# Designing a nanobody against a halobacterial sulfur transfer protein

The target is a sulfur transfer protein involved in thiamine biosynthesis, from Halobacteria.

Target sequence: MRVTVDVKGETTHEIDLEELGTAGGSGGRSEPTYADLLGAVDLSPHEVSVLVDGRPVPEDQPVDSDEVTVLRLIKGGAA

Starting nanobody, numbered sequentially: EVQLQASGGGLVQAGGSLRLSCAASGRTDGIQLMAWFRQAPGKEREFVTAITRSGAVKSYTDSVKGRFTISRDNAKNTVYLEMNSLKPEDTAVYYCATASRISAMLIALPSFYAYWGQGTQVTVSS

Structure prediction before any mutation:
């Protein structure tokens, strides 16, 4: 399963869950989670919001969508 | 200790296609990320796309997503950039670069990358 992760206003990442699971540390017991997607691109769940169809999802939920939006929590955001 | 050779550039008309190659040699076992940047005359180098060592993550700047595809051949330590639907604004010298870490925050910063190729010219005429 290939997931598109759109970091809003920055970069789009395409993540192959099958490749991630075979190389990753947390994928061995179950389907990769949204936290695992963030880890693949070195983003912390504490620094972003993960949205699916415009709704926030828990980072420990297994990935169940092929399109994900990520919003950064940007300090001083009006600058 | 890493040598990068970019090739495959050329002149093409708008709407055309090109395929770039970046071959890595030397101490390649530390490479975690290989990227393409481009630099148009009078502009700074800008990020285009990147691929992780495993190929599990492919990243694209918004202006090229849907048109450019990055891939890799692990046996040859070579990364490819398939460029389709080329536009005159894609005209630039394309550089490949490598980094020893993956970071969505730093992926678009040239200073994040330790090793660079010499570049290959892509010219898209209208």
């Amino acid at each position: 399963m290939r997931v598109t992760v759109d970091v809003k206003g920055e970069t789009t990442h395409e993540i192959d869950l099958e490749e991630l699971g075979t190389a990753g540390g947390s994928g061995g017991r179950s389907e990769p989670t949204y936290a695992d997607l963030l880890g693949a691109v070195d983003l912390s769940p504490h620094e972003v919001s993960v949205l699916v169809d415009g709704r926030p999802v828990p980072e420990d939920q297994p990935v169940d969508s092929d399109e994900v939006t990520v919003l950064r929590l940007i300090k001083g955001g009006a600058a | 200790e890493v040598q990068l050779q970019a090739s495959g550039g050329g002149l093409v008309q708008a709407g055309g296609s090109l395929r770039l190659s970046c071959a890595a040699s030397g101490r390649t076992d530390g490479i975690q990320l290989m990227a393409w940047f481009r630099q148009a005359p009078g502009k700074e180098r800008e990020f285009v796309t990147a691929i992780t060592r495993s190929g599990a993550v492919k990243s694209y700047t918004d202006s090229v997503k849907g048109r450019f595809t990055i891939s890799r051949d692990n046996a040859k330590n070579t990364v490819y950039l398939e460029m389709n639907s080329l536009k005159p604004e894609d005209t630039a010298v394309y550089y490949c670069a490598t980094a020893s870490r993956i970071s969505a925050m730093l992926i678009a910063l040239p200073s994040f990358y330790a090793y660079w190729g010499q570049g290959t010219q892509v010219t898209v005429s209208s």

All structures and binding changes here are computed predictions, not measurements.

## The CDR2 and CDR3 loops

Q: Binder Ser59 in CDR2 hydrogen-bonds to target His13, and Ile102 in CDR3 rests against target Val41. What happens with Ser59 to Asn plus Ile102 to Val?

A: The variant ranks far worse, so the starting design remains the incumbent, the best so far. No reliable pose emerges, and neither change can be blamed alone.

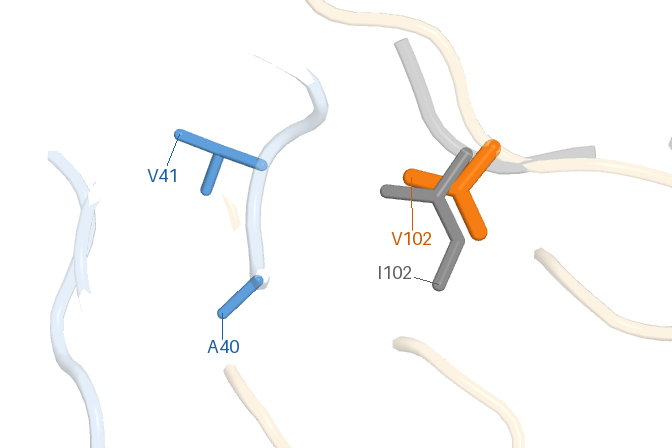
Ile102 to Val near target Ala40 and Val41, overlaid on the earlier pose, with the old side chain gray, the new one orange and target residues blue. Only one of the repeated predictions is pictured each time, with dashes for its possible hydrogen bonds; the description keeps to bonds found in a majority of the models.

Q: In CDR2, Val57 touches target Ile15 and Ala40, while Lys58 pairs its backbone with target Glu14. How do Val57 to Ile and Lys58 to Arg fare?

A: Predicted binding is improved, making this the incumbent. Ile57 also reaches target Val41, plausibly filling a hydrophobic patch better. Arg58 keeps the backbone bond but approaches the like-charged target Arg2. In CDR3, Ser103 gains a hydrogen bond to target Asp42, while Ile102 loosens from Val41. The two changes share the credit.

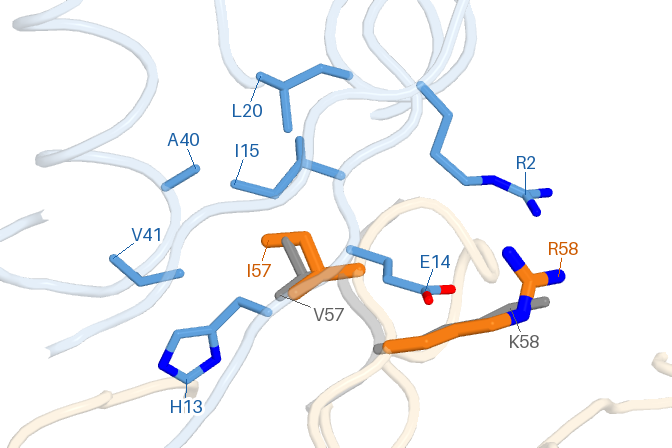
Val57 to Ile and Lys58 to Arg, with target Arg2, Glu14, Ile15, Ala40 and Val41.

Q: Neither Leu106 nor Ala114 in CDR3 makes lasting contact with the target. What about Leu106 to Gly with Ala114 to Gln?

A: This ranks lower. Both positions stay clear of the target, and binder Asp62 gains a hydrogen bond to target Thr12, but binder Arg101 loses its salt bridge to target Asp42. Perhaps the loop's shape shifts.

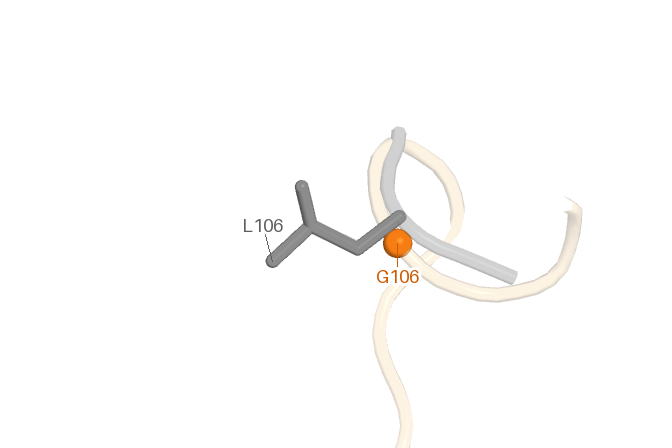
Leu106 to Gly, with no target residue close enough to draw.

## CDR2 and the contact at target Asp42

Q: Binder Arg58 bonds to target Glu14 through its backbone and lies near target Arg2. What does Arg58 to Asn do?

A: It gives a poorer predicted binder. The backbone bond survives and the like-charge pairing disappears, so the contacts don't explain the drop. A positive side chain may suit this largely acidic target.

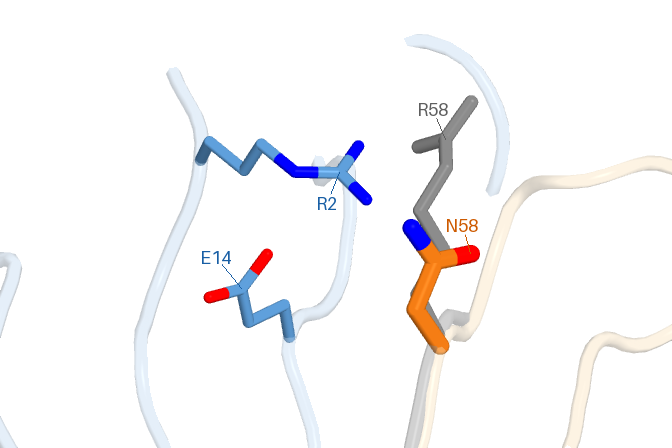
Arg58 to Asn, with target Arg2 and Glu14.

Q: Binder Ala56 makes a backbone bond to target Asp16 and sits against Glu19 and Leu20 in a target helix. How does Ala56 to Asp fare alongside Arg58 to Ser, at the position paired with Glu14?

A: The variant is expected to be a much weaker binder and has no dependable pose. Asp56 could be repelled by the target's nearby acids, though losing Arg58 may contribute.

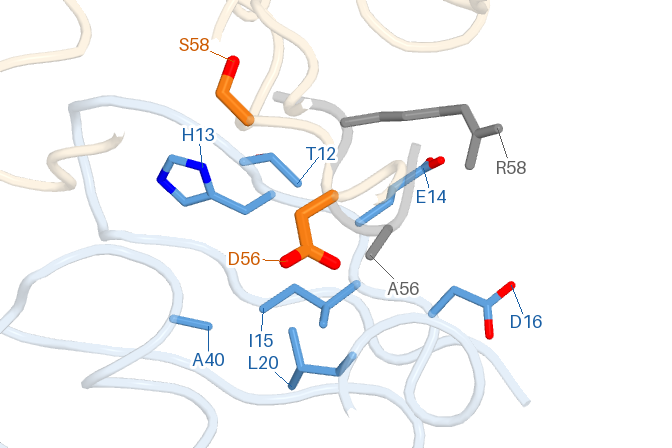
Ala56 to Asp and Arg58 to Ser, overlaid on the earlier pose, with target Glu14, Asp16 and Leu20.

Q: Ser103 in CDR3 touches and hydrogen-bonds to Asp42 in a target loop. What follows from Ser103 to Asn?

A: Predicted binding is reduced. Asn103 keeps both contacts, but binder Arg101 loses its bridge to the same aspartate, possibly crowded out by the larger amide.

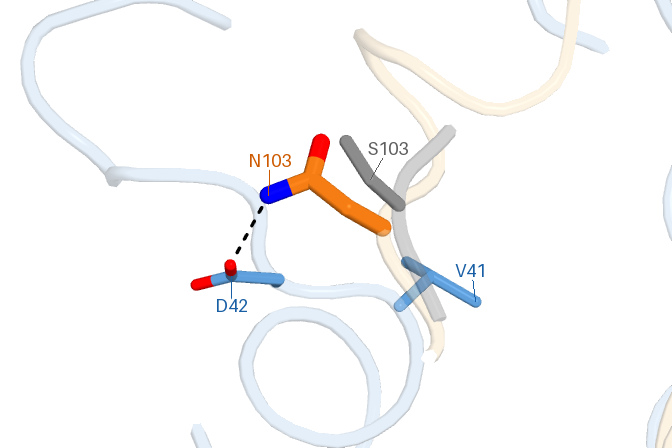
Ser103 to Asn, with target Val41 and Asp42.

Q: Binder Ser54 grazes target Glu19 and Ala23, while Ala56 and Arg58 bond to the target's backbone. What of Ser54 to Asp, Ala56 to Leu and Arg58 to Leu together?

A: They rank far lower, and the complex cannot be placed with confidence. An acid near Glu19, bulk at 56 and the lost positive charge are all plausible causes.

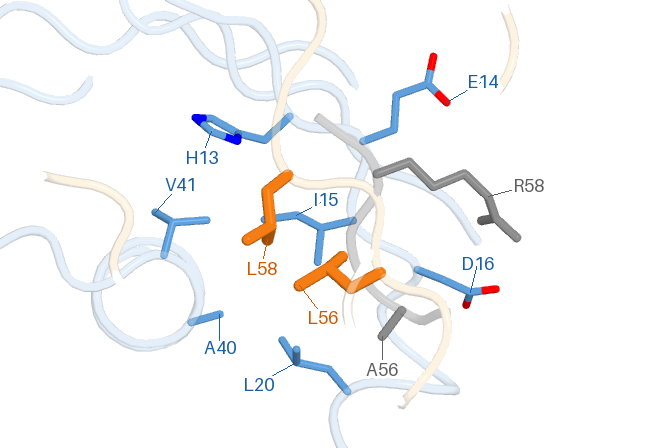
Ala56 to Leu and Arg58 to Leu, overlaid on the earlier pose, with target Glu14, Asp16 and Leu20.

## CDR2 along the target's strand

Q: Binder Ile57 nestles against target Ile15, Ala40 and Val41. What is the effect of Ile57 to Asn?

A: The result is a far poorer predicted binder, without a settled pose. A polar amide probably pays to shed its water here and finds little to bond with among these hydrophobic side chains.

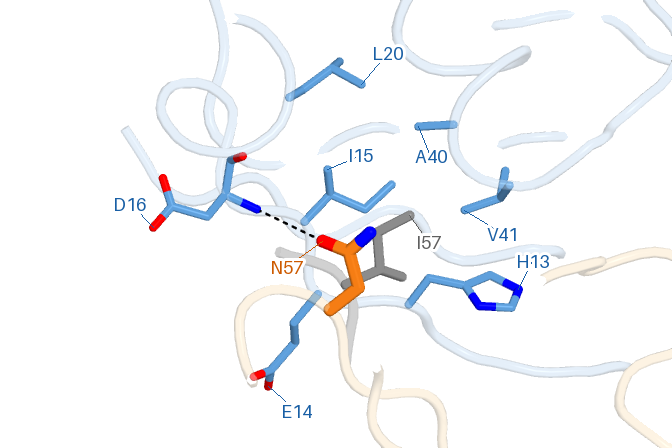
Ile57 to Asn, with target Ile15, Leu20, Ala40 and Val41.

Q: Binder Ser59 lies against target His13 and hydrogen-bonds to it. How does Ser59 to Ala compare?

A: It ranks worse. Ala59 still touches His13 but lacks the hydroxyl, and binder Ser103 loses its bond to target Asp42. New contacts from binder Met105 to target Leu43 and binder Ile107 to His13 apparently don't compensate.

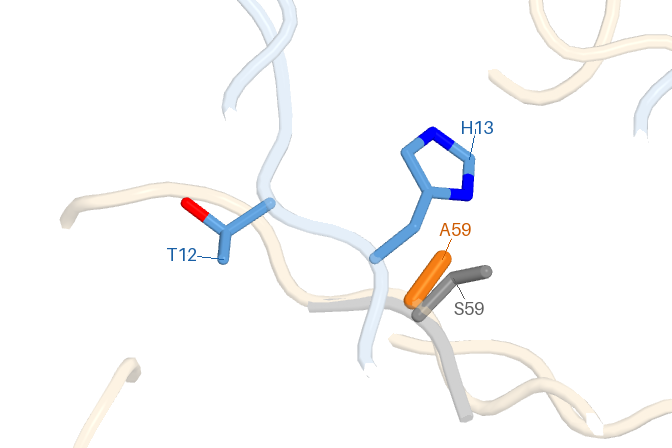
Ser59 to Ala, with target Thr12 and His13.

Q: What if Ser59 to Ala, at that His13 contact, comes with Ala56 to Leu, beside target Asp16, Glu19 and Leu20?

A: Predicted binding is greatly reduced, and the pose becomes uncertain. Ser59 to Ala alone costs less, which suggests that leucine is too bulky at 56.

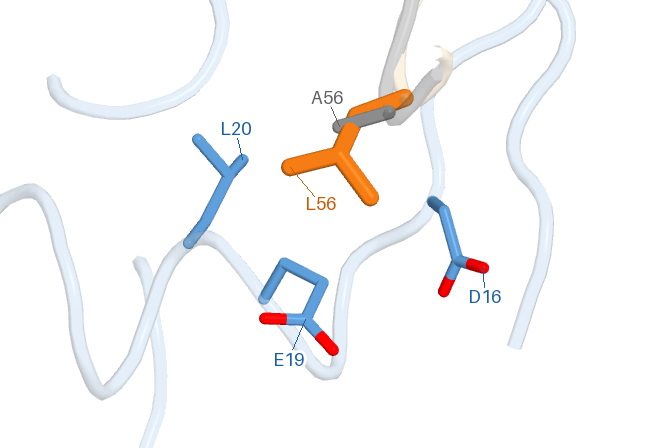
Ala56 to Leu, with target Asp16, Glu19 and Leu20.

Q: And Ala56 to Pro alone, where the binder's backbone bonds to target Asp16?

A: This ranks far worse and yields no trustworthy pose. Proline lacks a backbone NH and restricts the chain's shape, so it likely disrupts the pairing with the target's strand.

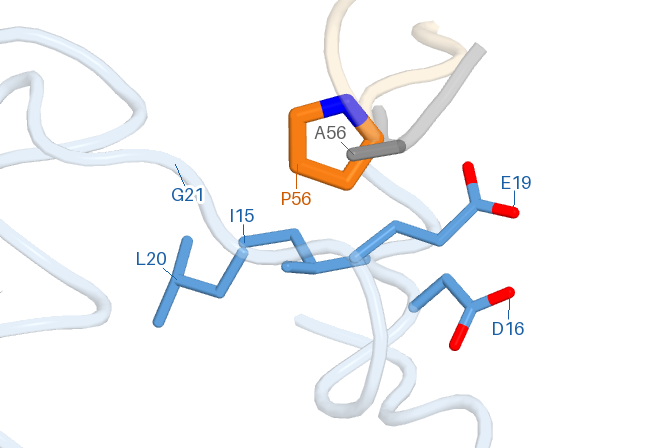
Ala56 to Pro, with target Ile15, Asp16, Glu19 and Leu20.

## CDR3 and the neighbouring loops

Q: Ala108 in CDR3 has no regular partner on the target. What does Ala108 to Arg bring?

A: The variant is expected to be a stronger binder and becomes the incumbent. Arg108 reaches target Glu10 and Thr11 and forms a salt bridge with Glu10. That gain seems to outweigh the nearby positive charge of target Arg72.

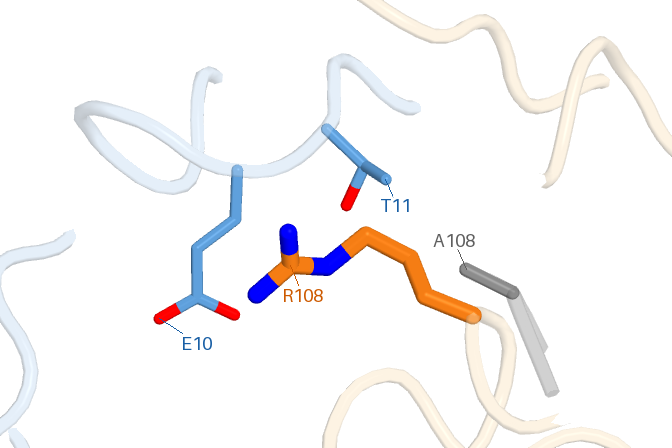
Ala108 to Arg, with target Glu10 and Thr11.

Q: Binder Arg58 pairs with target Glu14, and Met105 in CDR3 brushes target Asp42, Leu43, Glu47 and Arg72. How do Arg58 to Lys and Met105 to Asp fare?

A: The pair ranks much lower, with no credible pose to inspect. Lysine already serves at 58 in the starting design, so suspicion falls on placing an acid among the target's acids, but this is uncertain.

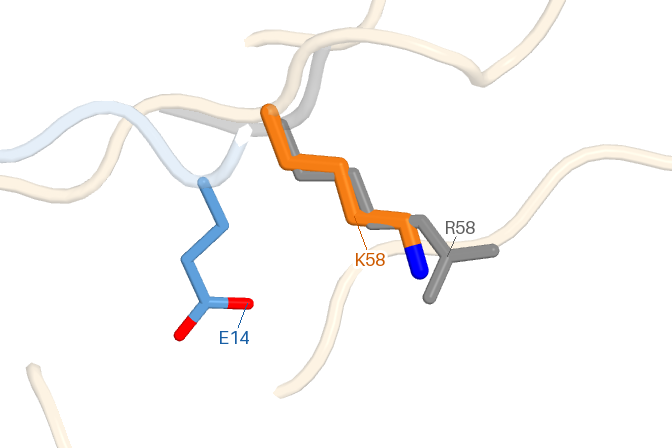
Arg58 to Lys, overlaid on the earlier pose, with target Glu14.

Q: Binder Ile102 only skims target Ala40, Val41 and Asp42, while Arg108 bridges to target Glu10. What happens with Ile102 to Thr and Arg108 to His?

A: Predicted binding is sharply reduced. Neither new residue stays in touch with the target, and binder Ser103 sits less snugly on Asp42. Histidine, shorter and mostly neutral, probably cannot replace the bridge, though Thr102 may also matter.

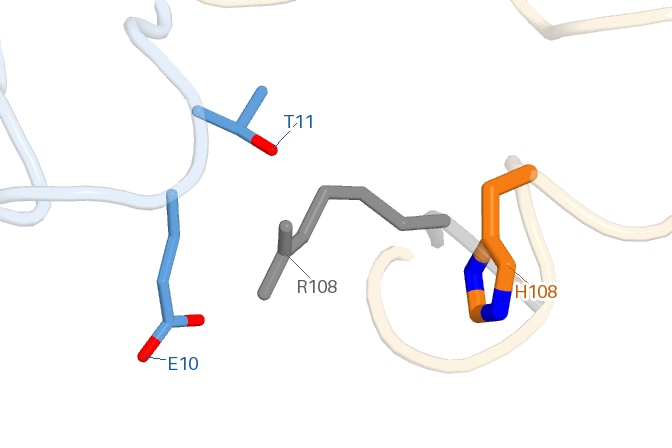
Arg108 to His, with target Glu10 and Thr11.

Q: What about binder Arg58 to Glu, opposite target Glu14, with Met105 to Leu, at the light contact around target Leu43?

A: This is a much poorer predicted binder, and its placement is unresolved. Repulsion between Glu58 and Glu14 is plausible, but the leucine's part is unknown.

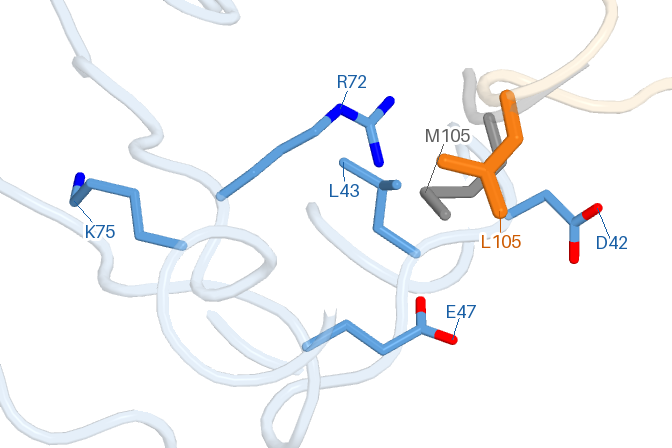
Met105 to Leu, with target Asp42, Leu43, Glu47 and Arg72.

Q: Binder Ile102 lies loosely by target Ala40, Val41 and Asp42. How does Ile102 to Tyr compare?

A: It ranks far worse. Tyr102 hydrogen-bonds to target His13 and leans on Val41, but binder Ile57 loses Val41, Arg101 loses its bridge to Asp42, and framework Phe47 leaves target Thr11. The large ring seems to displace more useful contacts.

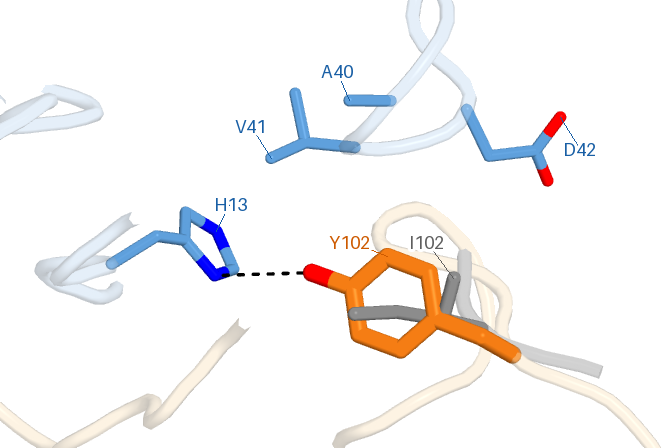
Ile102 to Tyr, with target His13, Ala40, Val41 and Asp42.

Q: Gln32 in CDR1 makes no persistent target contact. What happens when Gln32 to Glu joins Arg58 to Lys, opposite target Glu14, and Met105 to Asp, near target Glu47 and Arg72?

A: The variant ranks better and becomes the incumbent. Lys58 keeps the backbone bond without crowding target Arg2, and Asp105 forms a salt bridge with Arg72 despite nearby Glu47. Binder Phe47 and Arg108 lose target Thr11, and Ser103 loses its bond to Asp42. Without Glu32, the other two changes rank much lower, yet Glu32 stays off the target. The contacts don't explain this reversal, so the new bridge cannot take sole credit.

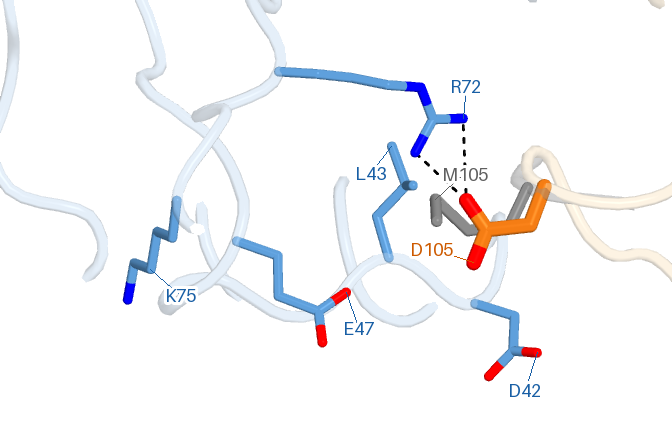
Met105 to Asp, with target Asp42, Leu43, Glu47 and Arg72.

## The whole interface

This last incumbent is the best design overall. It ranks far better than the start, with a moderately confident predicted interface. It carries Gln32 to Glu, Val57 to Ile, Met105 to Asp and Ala108 to Arg, with position 58 back at lysine.

Final sequence: EVQLQASGGGLVQAGGSLRLSCAASGRTDGIELMAWFRQAPGKEREFVTAITRSGAIKSYTDSVKGRFTISRDNAKNTVYLEMNSLKPEDTAVYYCATASRISADLIRLPSFYAYWGQGTQVTVSS

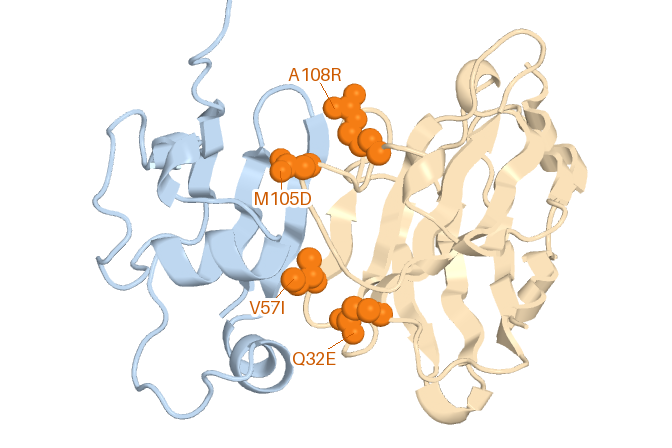
The final complex, with the target pale blue, the binder pale orange and side chains that differ from the start as orange spheres.

The predictions favor a binder whose residues 56, 58 and 60 pair backbone to backbone with target Asp16, Glu14 and Thr12. Along this stretch they prefer small Ala56, hydrophobic Ile57 against target Ile15, Ala40 and Val41, lysine or arginine at 58, and the Ser59 hydroxyl for target His13.

In CDR3, they favor Arg101 bridging to target Asp42, a small Ser103 beside it, Ala104 bonding to the backbone of target Val41, and Arg108 reaching target Glu10. Asp105 facing target Arg72 is supported only in company with Glu32.

They disfavor proline or bulk at binder position 56, a polar residue at 57 and a large ring at 102. Acids in CDR2 also look unfavorable, though they appear only in combined changes.